The binder, an antibody Fv, covered a largely acidic surface of galactosyldiacylglycerol synthase from unclassified Acidobacteriota. This surface comprised a helix bearing both carboxylates and aliphatic side chains, an acidic loop, and a C-terminal strand presenting tyrosine and proline rings.

Target sequence: MIKLYDNENENEVGIISEAQLDVLVEELADESLDEYTYNINPKVISYLEGSGADSDLITLLRRALGSRTSMELRYEPD

Starting design: VH: QVQLQESGPGLVKPSETLSLTCTVSGYPSSYLITYNWIRQPFGKGLEWMGYINYKGRAYFNPSLKNRVTISRDTSKNQFSLKLSSVTAADTAVYYCARLHKVGGSNYWGQGTTVTVSS VL: DIQMTQSPSSLSASVGDRVTITCRASQDIRYPLNWYQQKPGKAPKLLIYYASHLASGVPSRFSGSGSGTDYTFTISSLQPEDIATYFCQQKRYNLVTFGGGTKLEIK

In silico complex, binder last:
């Protein structure tokens, strides 16, 4: 299992599977300089949803973003 | 159990290209898995040369970038190293490794010695 | 370019001793740091990943800690089979860098 953090405030935002993380890495590979962080915004979330990311992952990302226009996610091993 | 095996010539002449292949018993379709070449000169530390991911995107050690190519053949569960313009300084044990970006999944070949000599 | 300074380069200790090895990064690497054990003629074996996670099948006498630029590897009670060279490894910014290694010997 993989822990997701809000990299801006260090809050844990949830736990995801390796398969769910693999979707993030695959779809956003060109967006990350350090391989452990991703910039998330509503367009990114919609893109992931349209690419077939599962609904639990999408719900988690939308909740983590909240009303912000963007955020930085970080992942770590659980 | 994942197993890796290096193969290729053990002796290479100066100025020629060193070419090695790694055969992997498992080649999963995951961007979290990286397929690496690491070398170790005798009596010295480990030097990462580069990796290739599942989709074929490669990343290289900047100190070797102009001389290194890494490629894959997923139909044969293989990935390969080419190092151009070799000198005696390239004599080392060469390892292939299947590593994980996040987890503890970590598999190495036994290593193969390549000597650069006239 | 991230440089890893590993210390000491060699170490001699007695069975039962607590052994500590350090790695310092030239920049903040934020936890993706691993520790490997290498015995003569063998490939490296992963002991610790992500600074503090114990790899599967690794004895609990091995541990890791640290953050930012400073990382520590510890053997709580040295055993005869722990004779090896130990390496740290960082992997941030699509780069992989190994420390220079610590050769551990038993007195």
């Amino acid at each position: 299992m993989i822990k997701l953090y809000d990299n801006e405030n260090e809050n844990e935002v949830g736990i995801i599977s390796e398969a769910q993380l693999d979707v993030l890495v695959e779809e956003l590979a060109d967006e990350s300089l350090d391989e452990y962080t991703y910039n998330i915004n509503p367009k990114v979330i919609s893109y992931l949803e349209g690419s077939g990311a599962d609904s639990d992952l999408i719900t988690l990302l939308r909740r983590a973003l909240g009303s912000r226009t963007s955020m930085e996610l970080r992942y770590e091993p659980d | 159990q994942v197993q890796l095996q290096e193969s290729g010539p053990g002796l290479v002449k100066p100025s020629e290209t060193l070419s090695l292949t790694c055969t992997v018993s498992g080649y999963p379709s995951s961007y979290l898995i990286t397929y690496n070449w690491i070398r170790q000169p005798f009596g010295k530390g480990l030097e990462w040369m580069g990796y290739i991911n599942y989709k074929g995107r490669a990343y290289f050690n900047p100190s070797l970038k102009n001389r290194v190519t890494i490629s894959r053949d997923t139909s044969k569960n293989q990935f390969s190293l080419k190092l151009s313009s070799v000198t005696a300084a390239d004599t080392a044990v060469y390892y292939c490794a299947r590593l994980h970006k996040v987890g503890g999944s970590n598999y190495w070949g036994q290593g193969t010695t390549v000597t650069v000599s006239s | 370019d991230i440089q890893m300074t590993q210390s000491p380069s060699s170490l001699s200790a007695s069975v039962g001793d607590r052994v500590t090895i350090t790695c310092r990064a030239s920049q903040d690497i934020r936890y993706p740091l691993n520790w490997y054990q290498q015995k003569p003629g063998k490939a490296p074996k992963l002991l610790i990943y992500y600074a503090s996670h114990l790899a599967s099948g690794v004895p609990s006498r091995f541990s890791g800690s640290g953050s930012g630029t400073d990382y520590t590897f510890t053997i709580s009670s040295l055993q005869p089979e722990d004779i090896a060279t130990y390496f740290c490894q960082q992997k941030r910014y699509n780069l992989v860098t190994f420390g220079g290694g610590t050769k551990l010997e038993i007195k």

Binder residues are marked HC (heavy chain) or LC (light chain), and unmarked residues belong to the target. Numbering is sequential along each chain. All structures and effects described here were computed by prediction, and none was measured. Each round mutated the baseline, the best design up to that point.

## Round 1: HC Arg57Asn/LC Pro32Phe

HC Arg57Asn/LC Pro32Phe ranked worse than the starting design. HC Arg57 in CDR-H2 had formed a salt bridge with Asp30, and LC Pro32 in CDR-L1 had rested against Tyr36. The variant could not be placed reliably. Phenylalanine may have crowded Tyr36 or altered the loop, but the mutations were not separated.

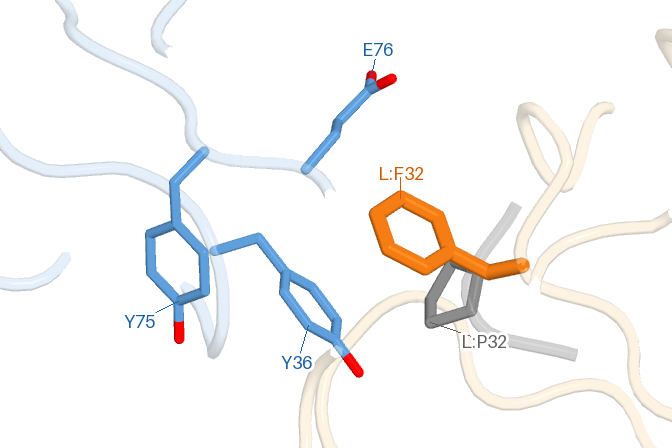
LC Pro32Phe is shown near Tyr36, Tyr75 and Glu76, with the old side chain gray, the new one orange and target residues blue. Dashes in these pictures mark polar contacts in a single prediction; the text follows the consensus of the predictions, so the two can differ.

## Round 2: HC Val102Gln

HC Val102Gln was predicted to bind far more weakly. This CDR-H3 valine had nestled against Ile2, Tyr75 and Pro77. No dependable binding mode emerged for the variant, suggesting that a longer, polar side chain suited this nonpolar patch poorly.

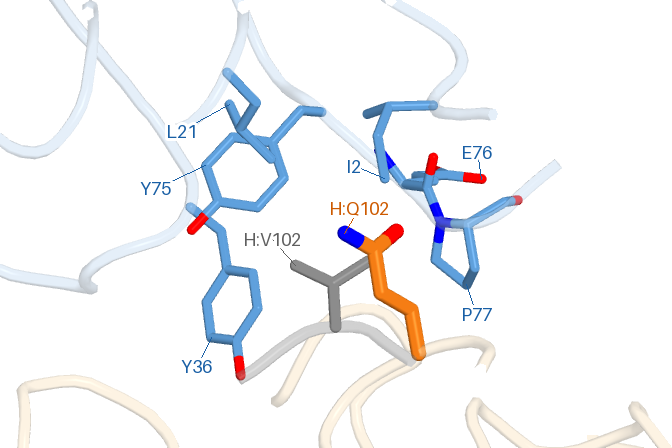
HC Val102Gln is overlaid on the baseline pose near Ile2, Tyr75 and Pro77.

## Round 3: LC Tyr93Phe/LC Asn94Ser

LC Tyr93Phe/LC Asn94Ser, in CDR-L3, ranked about the same and was not kept. The ring retained contact with Asp34 but left Leu33, while serine only grazed Glu35, where asparagine had packed. Elsewhere, HC Leu32 reached Glu18 and LC Arg30 lost its salt bridge with Glu10.

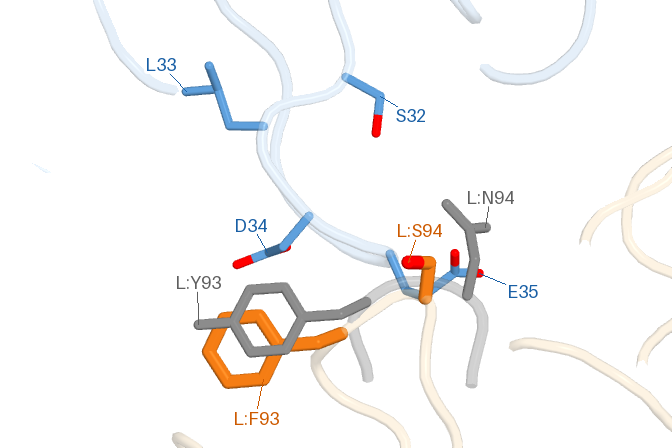
LC Tyr93Phe/LC Asn94Ser is shown beside Leu33, Asp34 and Glu35.

## Round 4: HC Ser30Asn/LC Tyr50Ala

HC Ser30Asn/LC Tyr50Ala was strongly disfavored by the calculation. HC Ser30 in CDR-H1 had hydrogen-bonded to Asp22, and LC Tyr50 in CDR-L2 had lain against Glu76 and Pro77. The new contacts were uncertain. Removing the aromatic ring plausibly cost packing, although the asparagine may also have contributed.

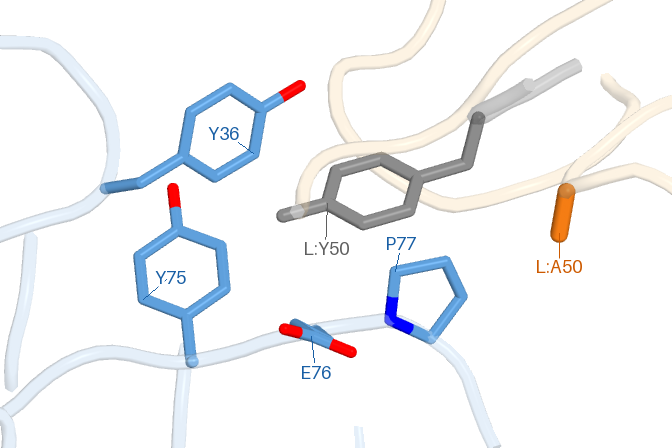
LC Tyr50Ala is shown with Tyr36, Tyr75, Glu76 and Pro77.

## Round 5: HC Arg57Asn/LC Arg92Asp

Predicted binding was much weaker with HC Arg57Asn/LC Arg92Asp. The arginines had paired with Asp30 and Asp34, respectively, and the variant had no trustworthy pose. Reversing the CDR-L3 charge beside the acidic loop could have caused repulsion, but this was not tested alone.

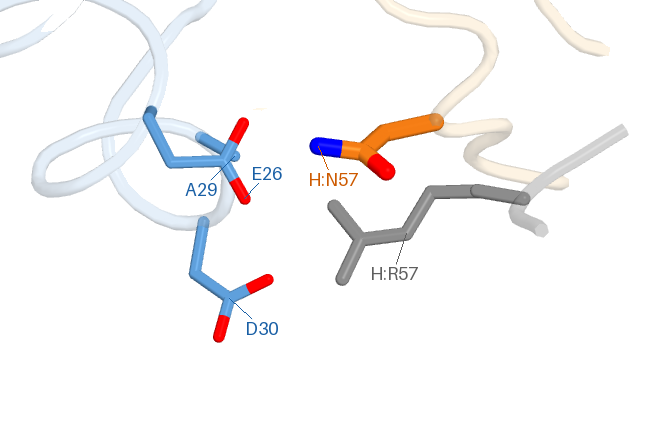
HC Arg57Asn is shown near Glu26, Ala29 and Asp30.

## Round 6: LC Arg30His/LC Pro32Phe

LC Arg30His/LC Pro32Phe was expected to be a weaker binder. LC Arg30 had bridged to Glu10 while lying near the like-charged Arg74, and the proline had touched Tyr36. The new interface was unresolved. Both variants carrying LC Pro32Phe had now ranked worse, which implicated that mutation without isolating it.

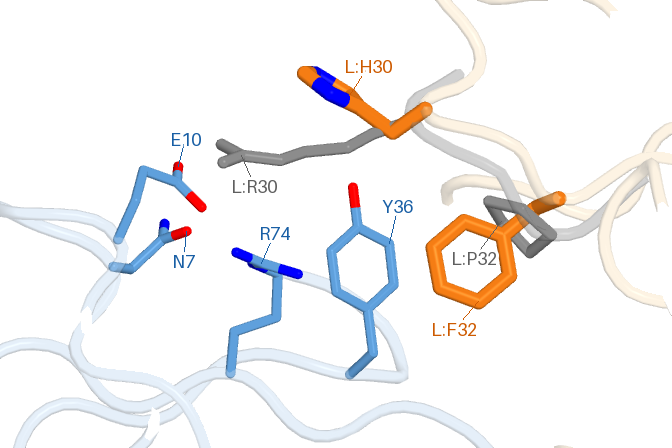
LC Arg30His/LC Pro32Phe is shown with Glu10, Tyr36 and Arg74.

## Round 7: LC Tyr31Asn/LC Tyr93Phe

LC Tyr31Asn/LC Tyr93Phe left predicted binding essentially unchanged, and the baseline stood. Neither residue at LC position 31, in CDR-L1, touched the target consistently. Phenylalanine again kept Asp34 and gave up Leu33, and HC Val102 lost contact with Ile2 at no evident cost.

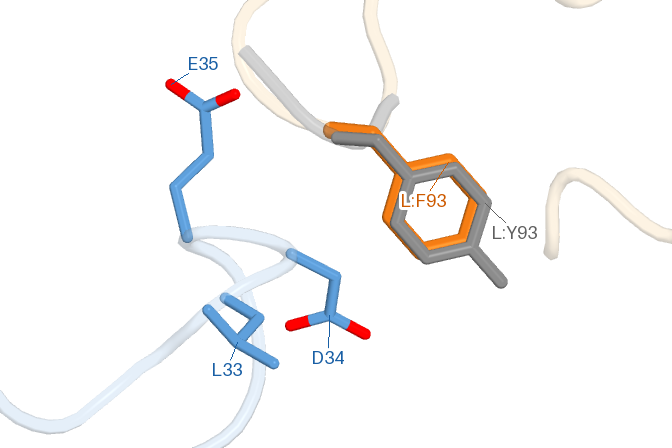
LC Tyr93Phe is shown beside Leu33, Asp34 and Glu35.

## Round 8: LC Tyr93Phe

LC Tyr93Phe alone ranked about level with the baseline and was not adopted. The ring still met Asp34 but no longer Leu33, so both the hydroxyl and the Leu33 contact appeared dispensable.

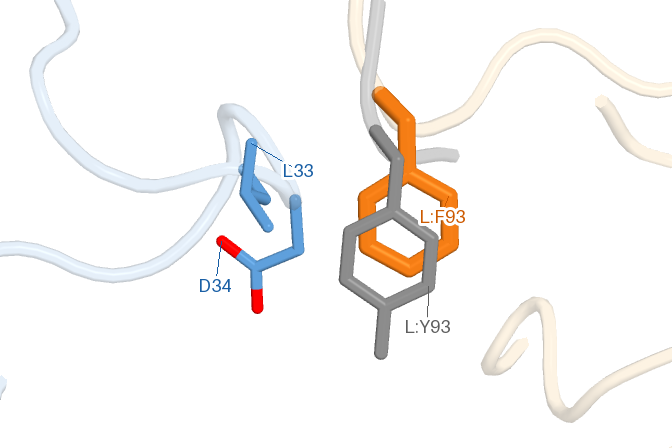
LC Tyr93Phe is shown with Leu33 and Asp34.

## Round 9: HC Ser30Asp/LC Arg92Asn

HC Ser30Asp/LC Arg92Asn ranked far worse. It replaced the hydrogen-bond partner of Asp22 with a carboxylate and removed the positive partner of Asp34. No reliable complex was obtained. Both mutations made the binder more negative against an acidic surface, a likely shared liability.

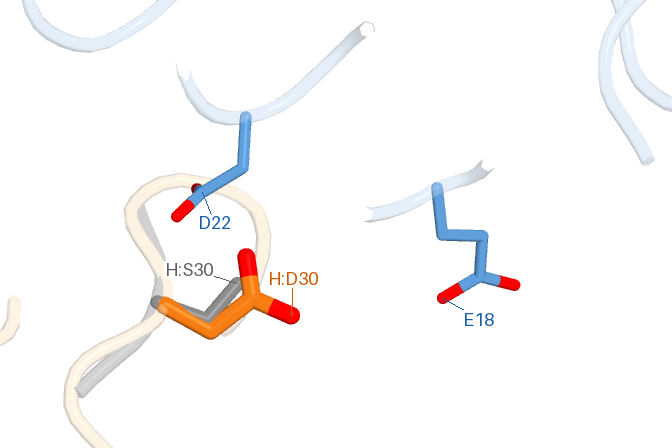
HC Ser30Asp is overlaid on the baseline pose near Glu18 and Asp22.

## Round 10: LC Tyr50Glu

LC Tyr50Glu was predicted to bind much more weakly. Tyrosine had covered Glu76 and Pro77, whereas the glutamate could not be located with confidence. Lost aromatic packing would fit both this result and round 4, perhaps compounded here by repulsion from Glu76 and Asp78.

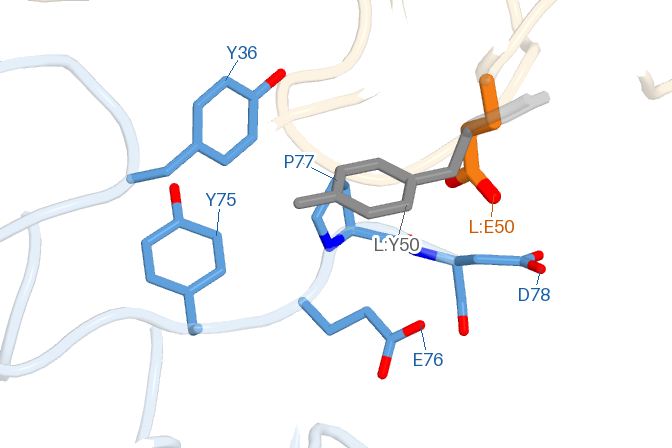
LC Tyr50Glu is shown near Glu76, Pro77 and Asp78.

## Round 11: LC Tyr31Glu

The calculation disfavored LC Tyr31Glu. The tyrosine had made no persistent contact and the variant's placement was uncertain, so contacts did not explain the result. Because asparagine had been tolerated in round 7, the added negative charge was a possible cause.

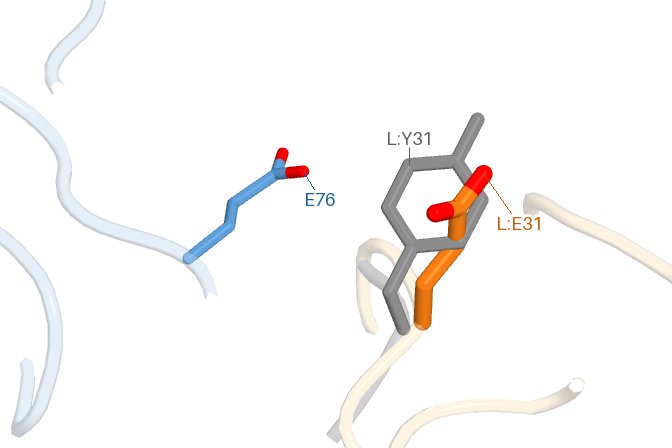
LC Tyr31Glu is shown with Glu76.

## Round 12: HC Val102His/LC Arg92Thr

HC Val102His/LC Arg92Thr was expected to be a far weaker binder. It put a bulkier, polar ring where valine had met Ile2, Tyr75 and Pro77, and removed the arginine paired with Asp34. The new contacts could not be assigned, and either mutation might have been responsible.

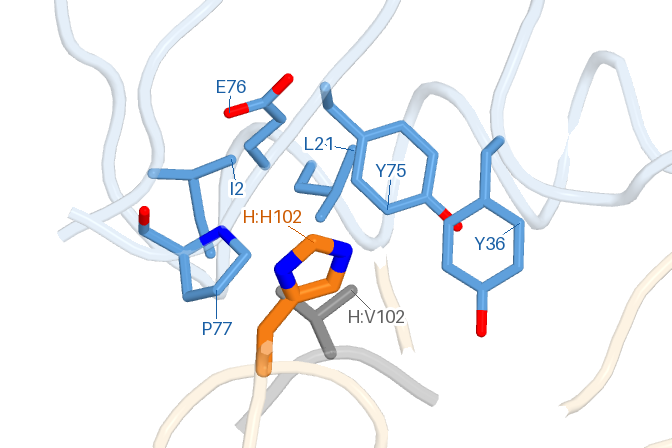
HC Val102His is overlaid on the baseline pose near Ile2, Tyr75 and Pro77.

## Round 13: HC Arg57Thr

HC Arg57Thr ranked about the same, leaving the starting design as the baseline. Threonine gave up the salt bridge with Asp30 and made no lasting contact in its place. That bridge therefore seemed to contribute little, and its loss alone was unlikely to explain rounds 1 and 5.

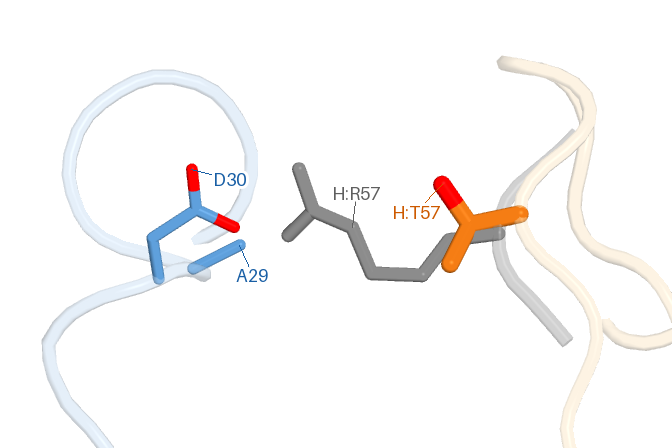
HC Arg57Thr is shown beside Ala29 and Asp30.

## Round 14: HC Leu99Phe/HC Lys101Ile

HC Leu99Phe/HC Lys101Ile, in CDR-H3, was predicted to bind more tightly and became the baseline. Isoleucine kept the backbone hydrogen bond to Tyr36 and traded the lysine's salt bridge with Glu35 for packing against Tyr75. Glu35 paired with LC Lys91 instead and lost contact with LC Asn94, while HC Leu32 gained Glu18 and Asp22.

The benefit may have come from adding nonpolar contact while Glu35 remained compensated. HC position 99 made no consistent contact before or after, but an indirect contribution could not be excluded.

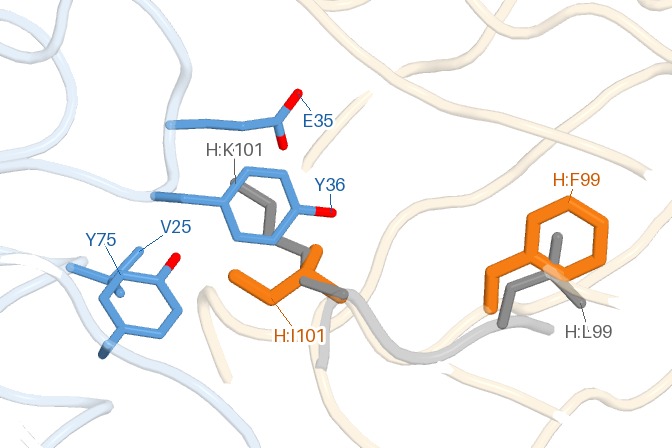
HC Leu99Phe/HC Lys101Ile is shown with Val25, Glu35, Tyr36 and Tyr75.

## Round 15: LC Tyr50Trp

Predicted binding was stronger with LC Tyr50Trp, which was carried forward. Tryptophan retained the tyrosine's contacts with Glu76 and Pro77 and extended to Tyr36 and Tyr75. Together with the alanine and glutamate variants, this suggested that the site rewarded a broad aromatic face.

Elsewhere, LC Tyr31 met Arg74 and HC Ile101 lost its backbone hydrogen bond to Tyr36. The hydrogen bond from HC Tyr51 to Glu35 and the salt bridge from LC Arg92 to Asp34, both seen in the starting design, reappeared.

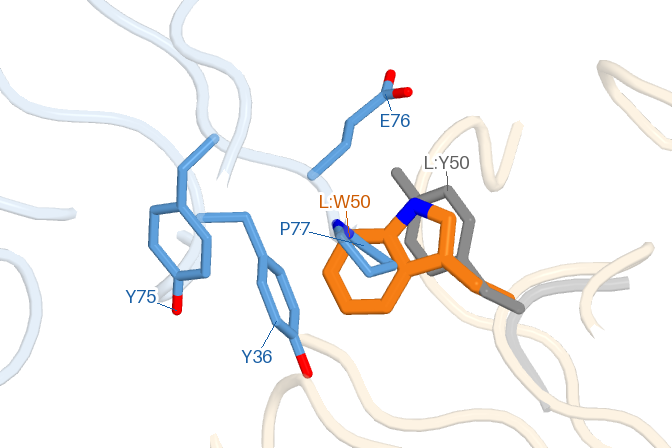
LC Tyr50Trp is shown with Tyr36, Tyr75, Glu76 and Pro77.

## Round 16: HC Thr34Phe/HC Asn106Asp

HC Thr34Phe/HC Asn106Asp ranked better and was retained. Neither position, in CDR-H1 and CDR-H3 respectively, engaged the target steadily before or after mutation. However, HC Tyr31 gained a hydrogen bond to Glu26, and HC Ile101 packed against Tyr36 and recovered its backbone hydrogen bond there, while LC Tyr31 lost a contact with Thr37. The mutations may have adjusted the loops, but direct contacts did not account for the gain.

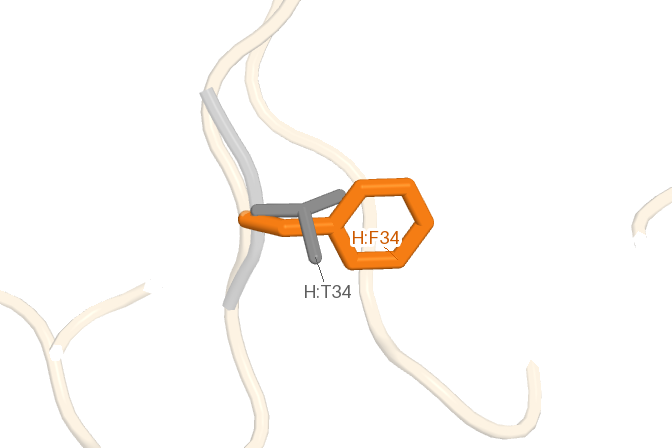
HC Thr34Phe is shown with no target residue close enough to be drawn.

## Final design and target preferences

The best design came from round 16 and ranked far better than the start, with a confidently predicted interface. It carried HC Thr34Phe/HC Leu99Phe/HC Lys101Ile/HC Asn106Asp/LC Tyr50Trp.

Final design: VH: QVQLQESGPGLVKPSETLSLTCTVSGYPSSYLIFYNWIRQPFGKGLEWMGYINYKGRAYFNPSLKNRVTISRDTSKNQFSLKLSSVTAADTAVYYCARFHIVGGSDYWGQGTTVTVSS VL: DIQMTQSPSSLSASVGDRVTITCRASQDIRYPLNWYQQKPGKAPKLLIYWASHLASGVPSRFSGSGSGTDYTFTISSLQPEDIATYFCQQKRYNLVTFGGGTKLEIK

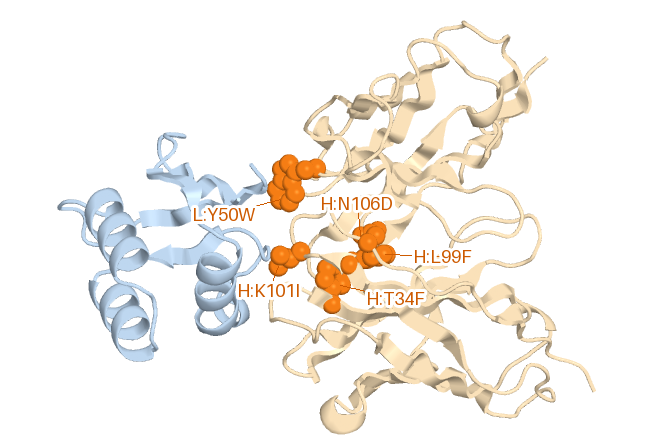
The final complex is shown with the target pale blue, the binder pale orange and side chains differing from the start as orange spheres.

The predictions favored nonpolar coverage of Tyr36, Tyr75 and Pro77. The clearest preferences were for a large aromatic residue at LC position 50 and a compact hydrophobic one at HC position 102, with HC Ile101, LC Pro32, LC Tyr49 and LC His53 completing the cover. HC Tyr31 and HC Leu32 supplied aromatic and aliphatic packing along the helix around Val25, although neither was varied. At the acidic loop, LC Lys91 paired with Glu35, and LC position 93 accepted either tyrosine or phenylalanine against Asp34.

Individual salt bridges, such as those of HC Arg57 and HC Lys101, appeared dispensable or replaceable. Replacing HC Ser30, LC Pro32 or LC Arg92 was disfavored, though only ever tested alongside another mutation. Above all, the predictions argued against removing the ring at LC position 50, placing larger polar residues at HC position 102, and adding carboxylates that face this acidic surface. The only added carboxylate that was retained, HC Asp106, made no steady contact with the target.